A minibinder against an actinomycete zinc metalloprotease

This site on a zinc metalloprotease from Actinomycetota posed a problem of mixed chemistry. A binder had to meet an acidic helix, a valine-rich strand and loops bearing nonpolar side chains, displacing water without leaving polar groups unpaired. All structures and outcomes described here were computed, and none was measured.

Target sequence: MAVRMSPQRFEELVSDALDEIPVELAKAIDNVVVLVEARHPDEPDLLGLYEGIALTERDTTYFGSLPDTITIYRDALLDVCDSEADVVDEVTVTVIHEVAHHFGIDDERLHELGWA

Starting binder sequence: SLYEQVKNIKNEEDLLKLLEEVKKSENAVQKMLYIVEVLVKLGKEKSIIRKAARVFKEYLEEKGLSIILKEYKEFLEEAAN

Folding the sequences together gives this model.
């Protein structure tokens, strides 16, 4: 049975999940904006998405580079979770997999590292 | 470059023109956050910084987007006041 909660409570659980991410990945997303959106418009079952900035739009002068984003799709994630604890676990897995796929780490390698 | 465009903002009209262009482009969230950050760091007029932050907050609300990281949320709230 899908879990239900307020948008604010979901955002709190996402924050909790980000605190549980392995330190190596936490460093990788230190300059990443984490967003919550209800659902991806074209892929309604998508749980998360990492998006990098195109090289032609990056600006590294004076104030650093534009951050990348990770979007967590609230309604898709709630559909597959039965509890708040499931939400924390699923967000954690989603973030790890999106970051890993962005850097070219496949699922088999993730299992070997103990991150999946 | 986006930095040069922000640096050249002199008034609210310049700001709003840039923000409308950014809203139509890819990565609008990242660009608008960058715009507010650069305006603050360059020491632009408080009224311009406030307007940029408020337009960005309105954009997030219209799109149903929430920024999770506390430091970005606090930064944006401070800039909008």
């Amino acid at each position: 049975m899908a879990v239900r909660m307020s948008p604010q409570r979901f955002e709190e659980l996402v924050s909790d999940a980000l605190d549980e991410i392995p330190v190596e990945l936490a460093k990788a997303i230190d300059n990443v904006v984490v967003l919550v959106e209800a659902r991806h418009p074209d892929e309604p079952d998508l749980l998360g998405l990492y998006e990098g900035i195109a090289l032609t739009e990056r600006d590294t002068t004076y104030f650093g580079s534009l951050p990348d984003t990770i979007t967590i799709y609230r309604d898709a994630l709630l559909d597959v979770c039965d509890s708040e604890a499931d939400v924390v676990d699923e967000v954690t897995v989603t973030v790890i997999h999106e970051v890993a796929h962005h850097f070219g780490i496949d699922d088999e390698r993730l299992h070997e590292l103990g991150w999946a | 470059s986006l930095y040069e465009q922000v640096k050249n903002i002199k008034n609210e009209e310049d700001l709003l023109k840039l923000l409308e262009e950014v809203k139509k482009s890819e990565n609008a969230v990242q660009k608008m956050l960058y715009i507010v950050e650069v305006l603050v760091k360059l020491g632009k007029e408080k009224s311009i910084i406030r307007k940029a932050a408020r337009v960005f907050k309105e954009y997030l609300e219209e799109k149903g987007l929430s920024i999770i990281l506390k430091e970005y949320k606090e930064f944006l709230e401070e800039a909008a006041n």

In the starting model, binder loop residues 65 to 69 ran alongside target strand residues V33 to E37, while the binder's third helix faced target I53, F63 and L66. Each variant was compared with the parent sequence from which it was made, the best design up to that point.

(1) The I68H variant was set against the parent sequence, and its predicted binding was worse. Binder I68 had rested among target E11, V14, S15, V34 and V36, with a main-chain hydrogen bond to V34. The variant could not be placed reliably, but a polar imidazole probably suited this valine-lined surface less well than an aliphatic group.

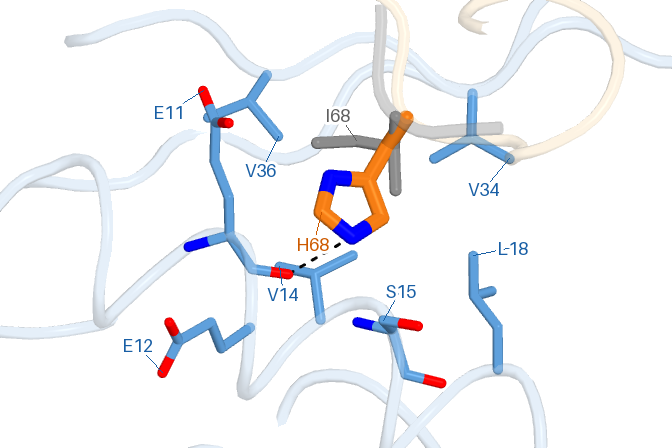
Binder I68H near target V14, V34 and V36, with the old side chain gray, the new one orange and target residues blue. Here and below, any dashes link polar atoms that lie close in one sampled model; a bond that most other predictions lack is treated as absent in the text.

(2) Here K41F with K73N sharply lowered predicted binding. Binder K41, in the third helix, had lain against target F63, whereas K73, in the fifth, only grazed target E11. No dependable complex emerged to show whether phenylalanine could take over the F63 contact, and the loss could not be assigned to either substitution.

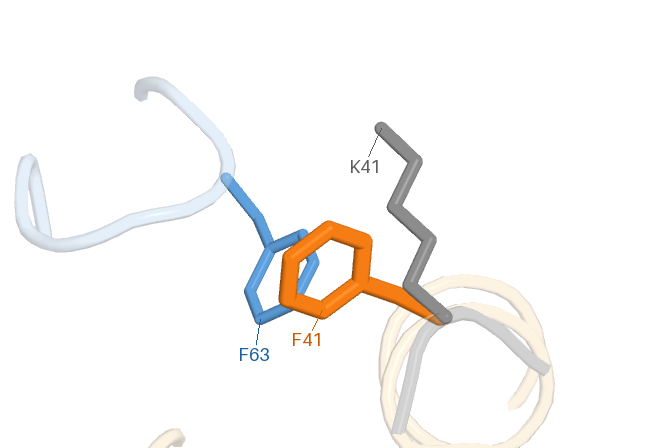
Binder K41F beside target F63, with the variant laid onto the parent's pose.

(3) For the variant carrying L42I and I68N, the computed affinity declined steeply. Binder L42 had touched target F63 from the third helix, and neither new side chain could be located with confidence. An amide at position 68 plausibly shared histidine's difficulty among the target valines, although the altered branching at 42 may also have contributed.

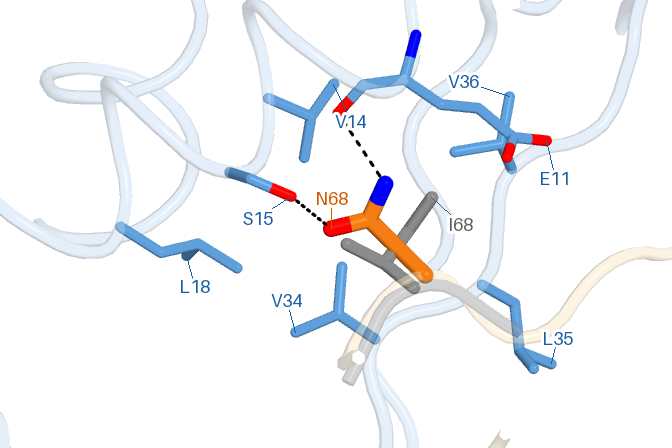
Binder I68N among target V14, L18, V34 and V36.

(4) The variant with N27K and Y72Q was judged about equivalent to the parent sequence in predicted binding and was not retained. Binder loop residue 27 lost its contact with target I53. In the fifth helix, Q72 kept tyrosine's contact with target V33 and added a hydrogen bond to the V32 backbone. These effects may have cancelled, or both may have been small.

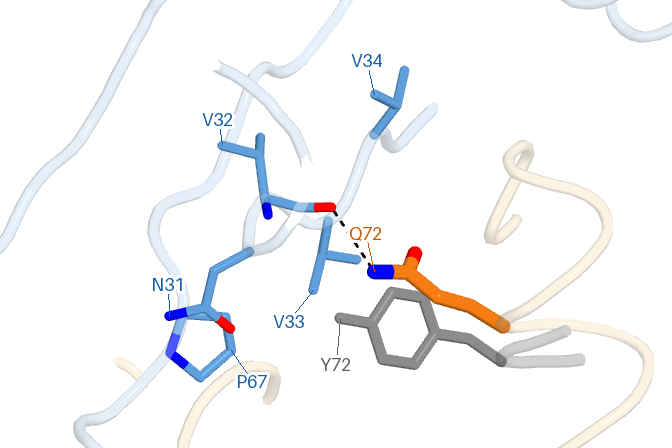
Binder Y72Q near target N31, V32 and V33.

(5) Together, S66N and L69F lowered the expected binding. In the binder loop, S66 had hydrogen-bonded to target E11 and paired its backbone with V36, while L69 touched target V34. Larger side chains might have disturbed this close approach to the strand, but the variant's placement was too uncertain to tell.

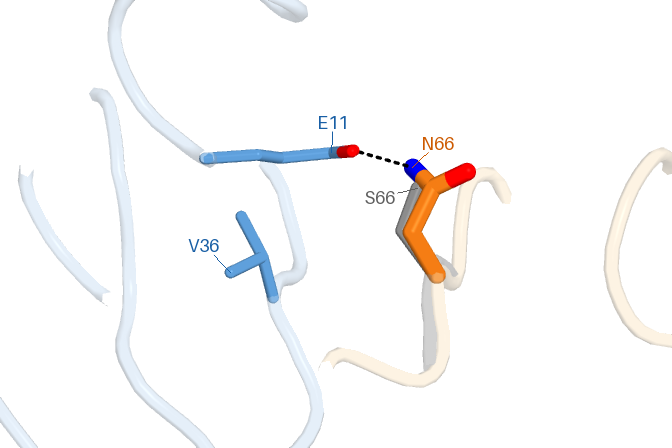
Binder S66N beside target E11 and V36.

(6) With K41W and K63R, the modelled affinity fell greatly, and no reliable arrangement was found. Binder K63, in the fourth helix, had made no lasting target contact, while K41 had met target F63. This second loss with an aromatic residue at 41 suggested that a slender, flexible chain fitted better there, although neither variant isolated the position.

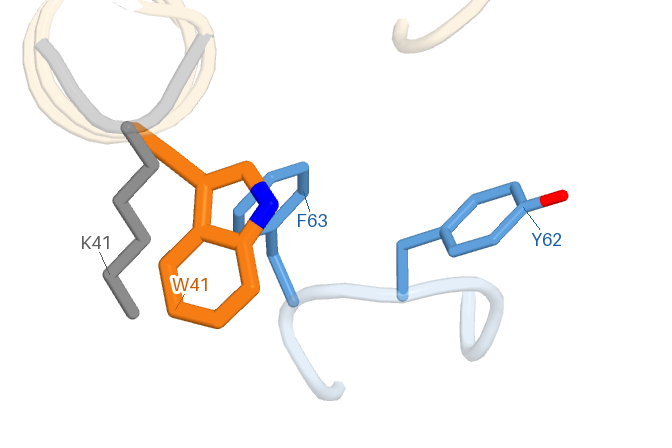
Binder K41W near target Y62 and F63, with the variant laid onto the parent's pose.

(7) The variant combining I68V and Y72K was predicted to bind better and became the parent sequence. Binder V68 preserved the contacts with target E11, V14, V34 and V36 and the main-chain bond to V34, and it now made a backbone hydrogen bond with S15. K72 gave up tyrosine's contact with target V33. Nearby, binder L69 reached target L18, and binder K70 formed a salt bridge with target D19. The smaller valine may have let the loop settle against the target helix, but its share could not be separated from that of Y72K.

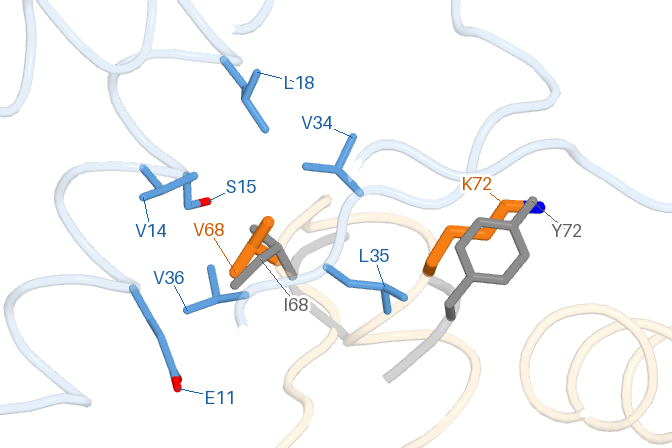
Binder I68V and Y72K, shown with target E11, V14, S15, L18, V34 and V36.

(8) Here Q30K with L42Y greatly weakened predicted binding. Both lay in the binder's third helix, where Q30 had met target I53, P67 and T69, and L42 had met F63. A partly buried charge or an oversized ring could have been responsible, but there was no trustworthy geometry to decide between them.

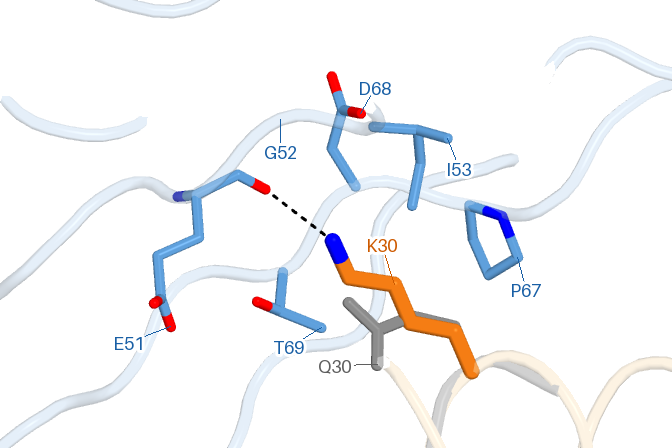
Binder Q30K near target I53, P67 and T69.

(9) For the I67V variant, the computed affinity declined. In the current parent, binder loop residue I67 touched target V33, and valine touched both V33 and L35. The contacts therefore did not explain the loss, though the missing methylene group may have meant less buried nonpolar surface.

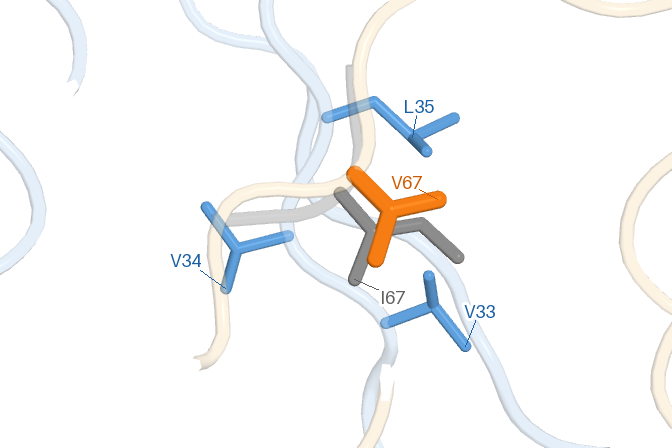
Binder I67V against target V33, V34 and L35.

(10) The variant bearing L2W and K70Q was judged worse than its parent in predicted binding. Binder K70, in the fifth helix, had formed salt bridges with target D16 and D19, whereas glutamine held no steady contact. In the first helix, binder residue 2 exchanged a glancing contact with target L66 for a backbone hydrogen bond with D59. Binder V68 also traded packing against target E11 for S15, and L69 lost target L18. Removing the charge that faced the acidic helix was a likely cause, though it was not tested alone.

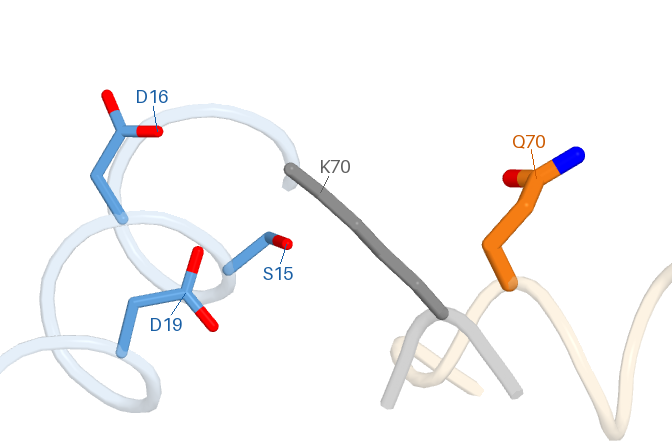
Binder K70Q opposite target S15, D16 and D19.

(11) Introducing Y34R and L65F lowered modelled binding by a wide margin. Binder Y34, in the third helix, had covered target L66, and loop residue L65 had adjoined target E37. Arginine was plausibly a poor partner for leucine, but without a credible model of the complex, crowding by the new phenylalanine remained possible too.

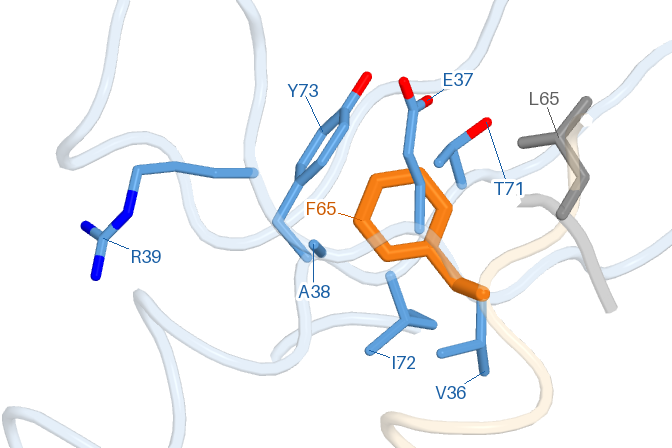
Binder L65F near target V36, E37 and Y73, with the variant laid onto the parent's pose.

(12) With N27K and L42D, the expected affinity declined. This time binder K27 stayed against target I53, but D42 lost leucine's contact with target F63. Binder I67 also gained contact with target L35. Since N27K had appeared earlier without a net penalty, suspicion fell on the carboxylate, an unfavorable replacement for hydrocarbon beside a phenyl ring.

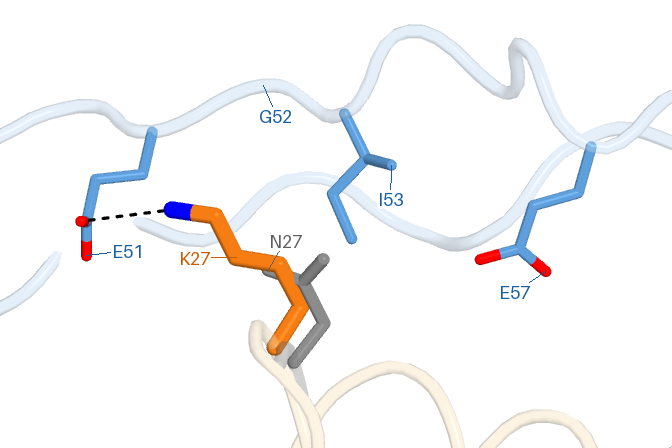
Binder N27K near target E51, I53 and E57.

(13) The variant with V38W and S66V was compared with the parent sequence, and its predicted binding was worse. In the binder's third helix, V38 had brushed target F63, and tryptophan found no stable partner. Binder V66 retained the backbone pairing with target V36 and still touched E11, but lacked the hydroxyl to hydrogen-bond with it. That missing bond offered one explanation and the added bulk at 38 another.

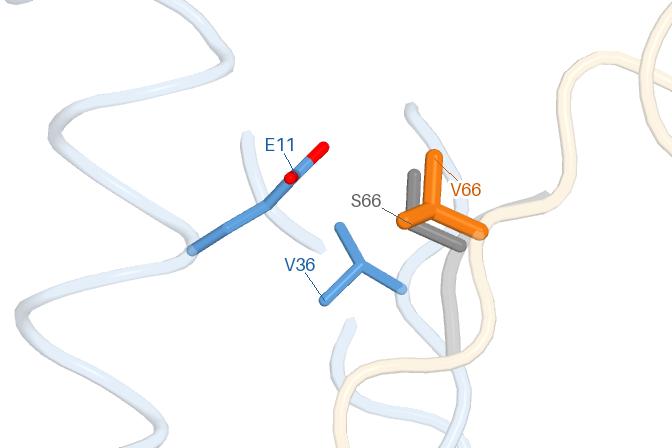
Binder S66V beside target E11 and V36.

(14) Here N27E alone lowered predicted binding. Both side chains touched target I53, so the contacts gave no reason for the difference. Repulsion from nearby target E57 was a reasonable inference, consistent with the apparent tolerance of lysine at this loop position in variant 4.

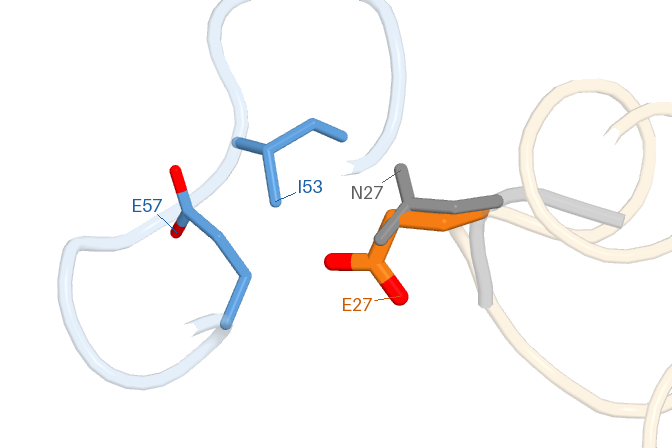
Binder N27E near target I53 and E57.

(15) For the variant combining Q30S and Y34W, the computed affinity improved, and both substitutions entered the parent sequence. Binder S30 relinquished target I53 and T69 but stayed against P67 and hydrogen-bonded to its backbone. Binder W34 still covered target L66 and added a hydrogen bond to the backbone of G64. The third helix thus gained polar links to the target's main chain, which probably helped, although the credit could not be divided.

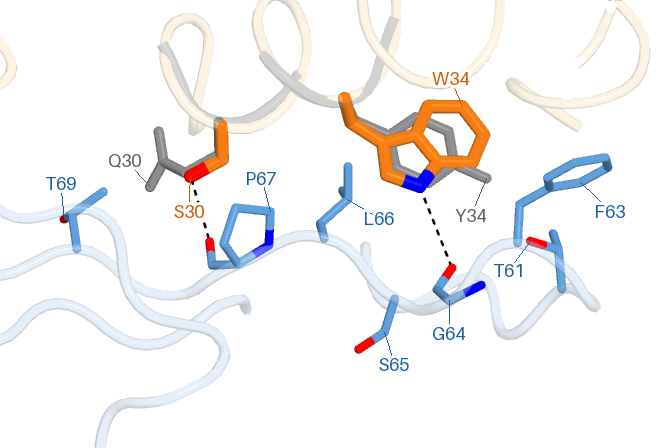
Binder Y34W and Q30S beside target G64, L66, P67 and T69.

(16) The variant carrying Y3F and W34I was judged far worse in predicted binding and could not be positioned with confidence. Binder Y3, in the first helix, had contacted target T61 and F63, and phenylalanine removed only its hydroxyl. Isoleucine at 34 removed the indole that had covered target L66 and could donate a hydrogen bond to G64. This was the larger chemical change and perhaps the costlier one.

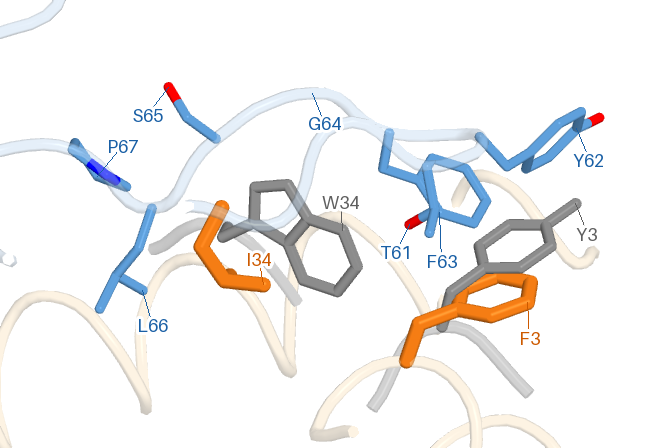
Binder W34I and Y3F, shown with target T61, F63, G64 and L66.

(17) Here L33Y raised predicted binding and was carried forward. Binder L33, in the third helix, had scarcely reached target V33, whereas tyrosine lay against it. New contacts also joined binder W34 to target P67, L69 to target I29, and K72 to target V32. The longer aromatic side chain appeared to fill a gap and help neighboring parts of the interface close.

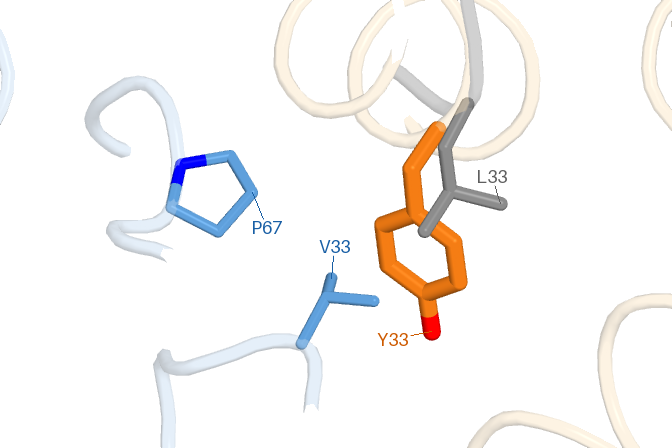
Binder L33Y near target V33 and P67.

Variant 17 was the best of the series and was predicted to bind far better than the starting design, with a confidently modelled interface. It differed from the start by Q30S, L33Y, Y34W, I68V and Y72K.

Final binder sequence: SLYEQVKNIKNEEDLLKLLEEVKKSENAVSKMYWIVEVLVKLGKEKSIIRKAARVFKEYLEEKGLSIVLKEKKEFLEEAAN

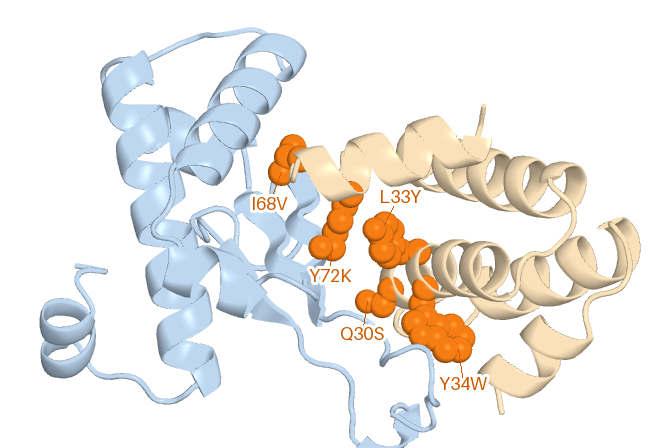
The final complex, with the target pale blue, the binder pale orange and the side chains that differ from the start as orange spheres.

Along the target strand, the predictions favored a binder loop that paired its backbone with target V34 and V36. The preferred loop had serine at 66 to bond with target E11, isoleucine at 67 over V33, a compact aliphatic residue at 68, and leucine at 69 toward target L18 and I29. Just beyond it, lysine at 70 complemented target D16 and D19, and lysine at 72 bonded to the backbone of target D30 and V32.

On the binder's third helix, they favored a small hydrogen-bonding residue at 30 together with tryptophan at 34, both engaging the target's loop backbone, and tyrosine at 33 against target V33. Binder Y3, K41 and L42 remained gathered around target F63. Single substitutions argued against glutamate at binder position 27, valine at 67 and histidine at 68. Paired substitutions argued, less certainly, against aromatic bulk at 41 or 42, an acid at 42, and the loss of the ring at 34, the hydroxyl at 66 or the positive charge at 70.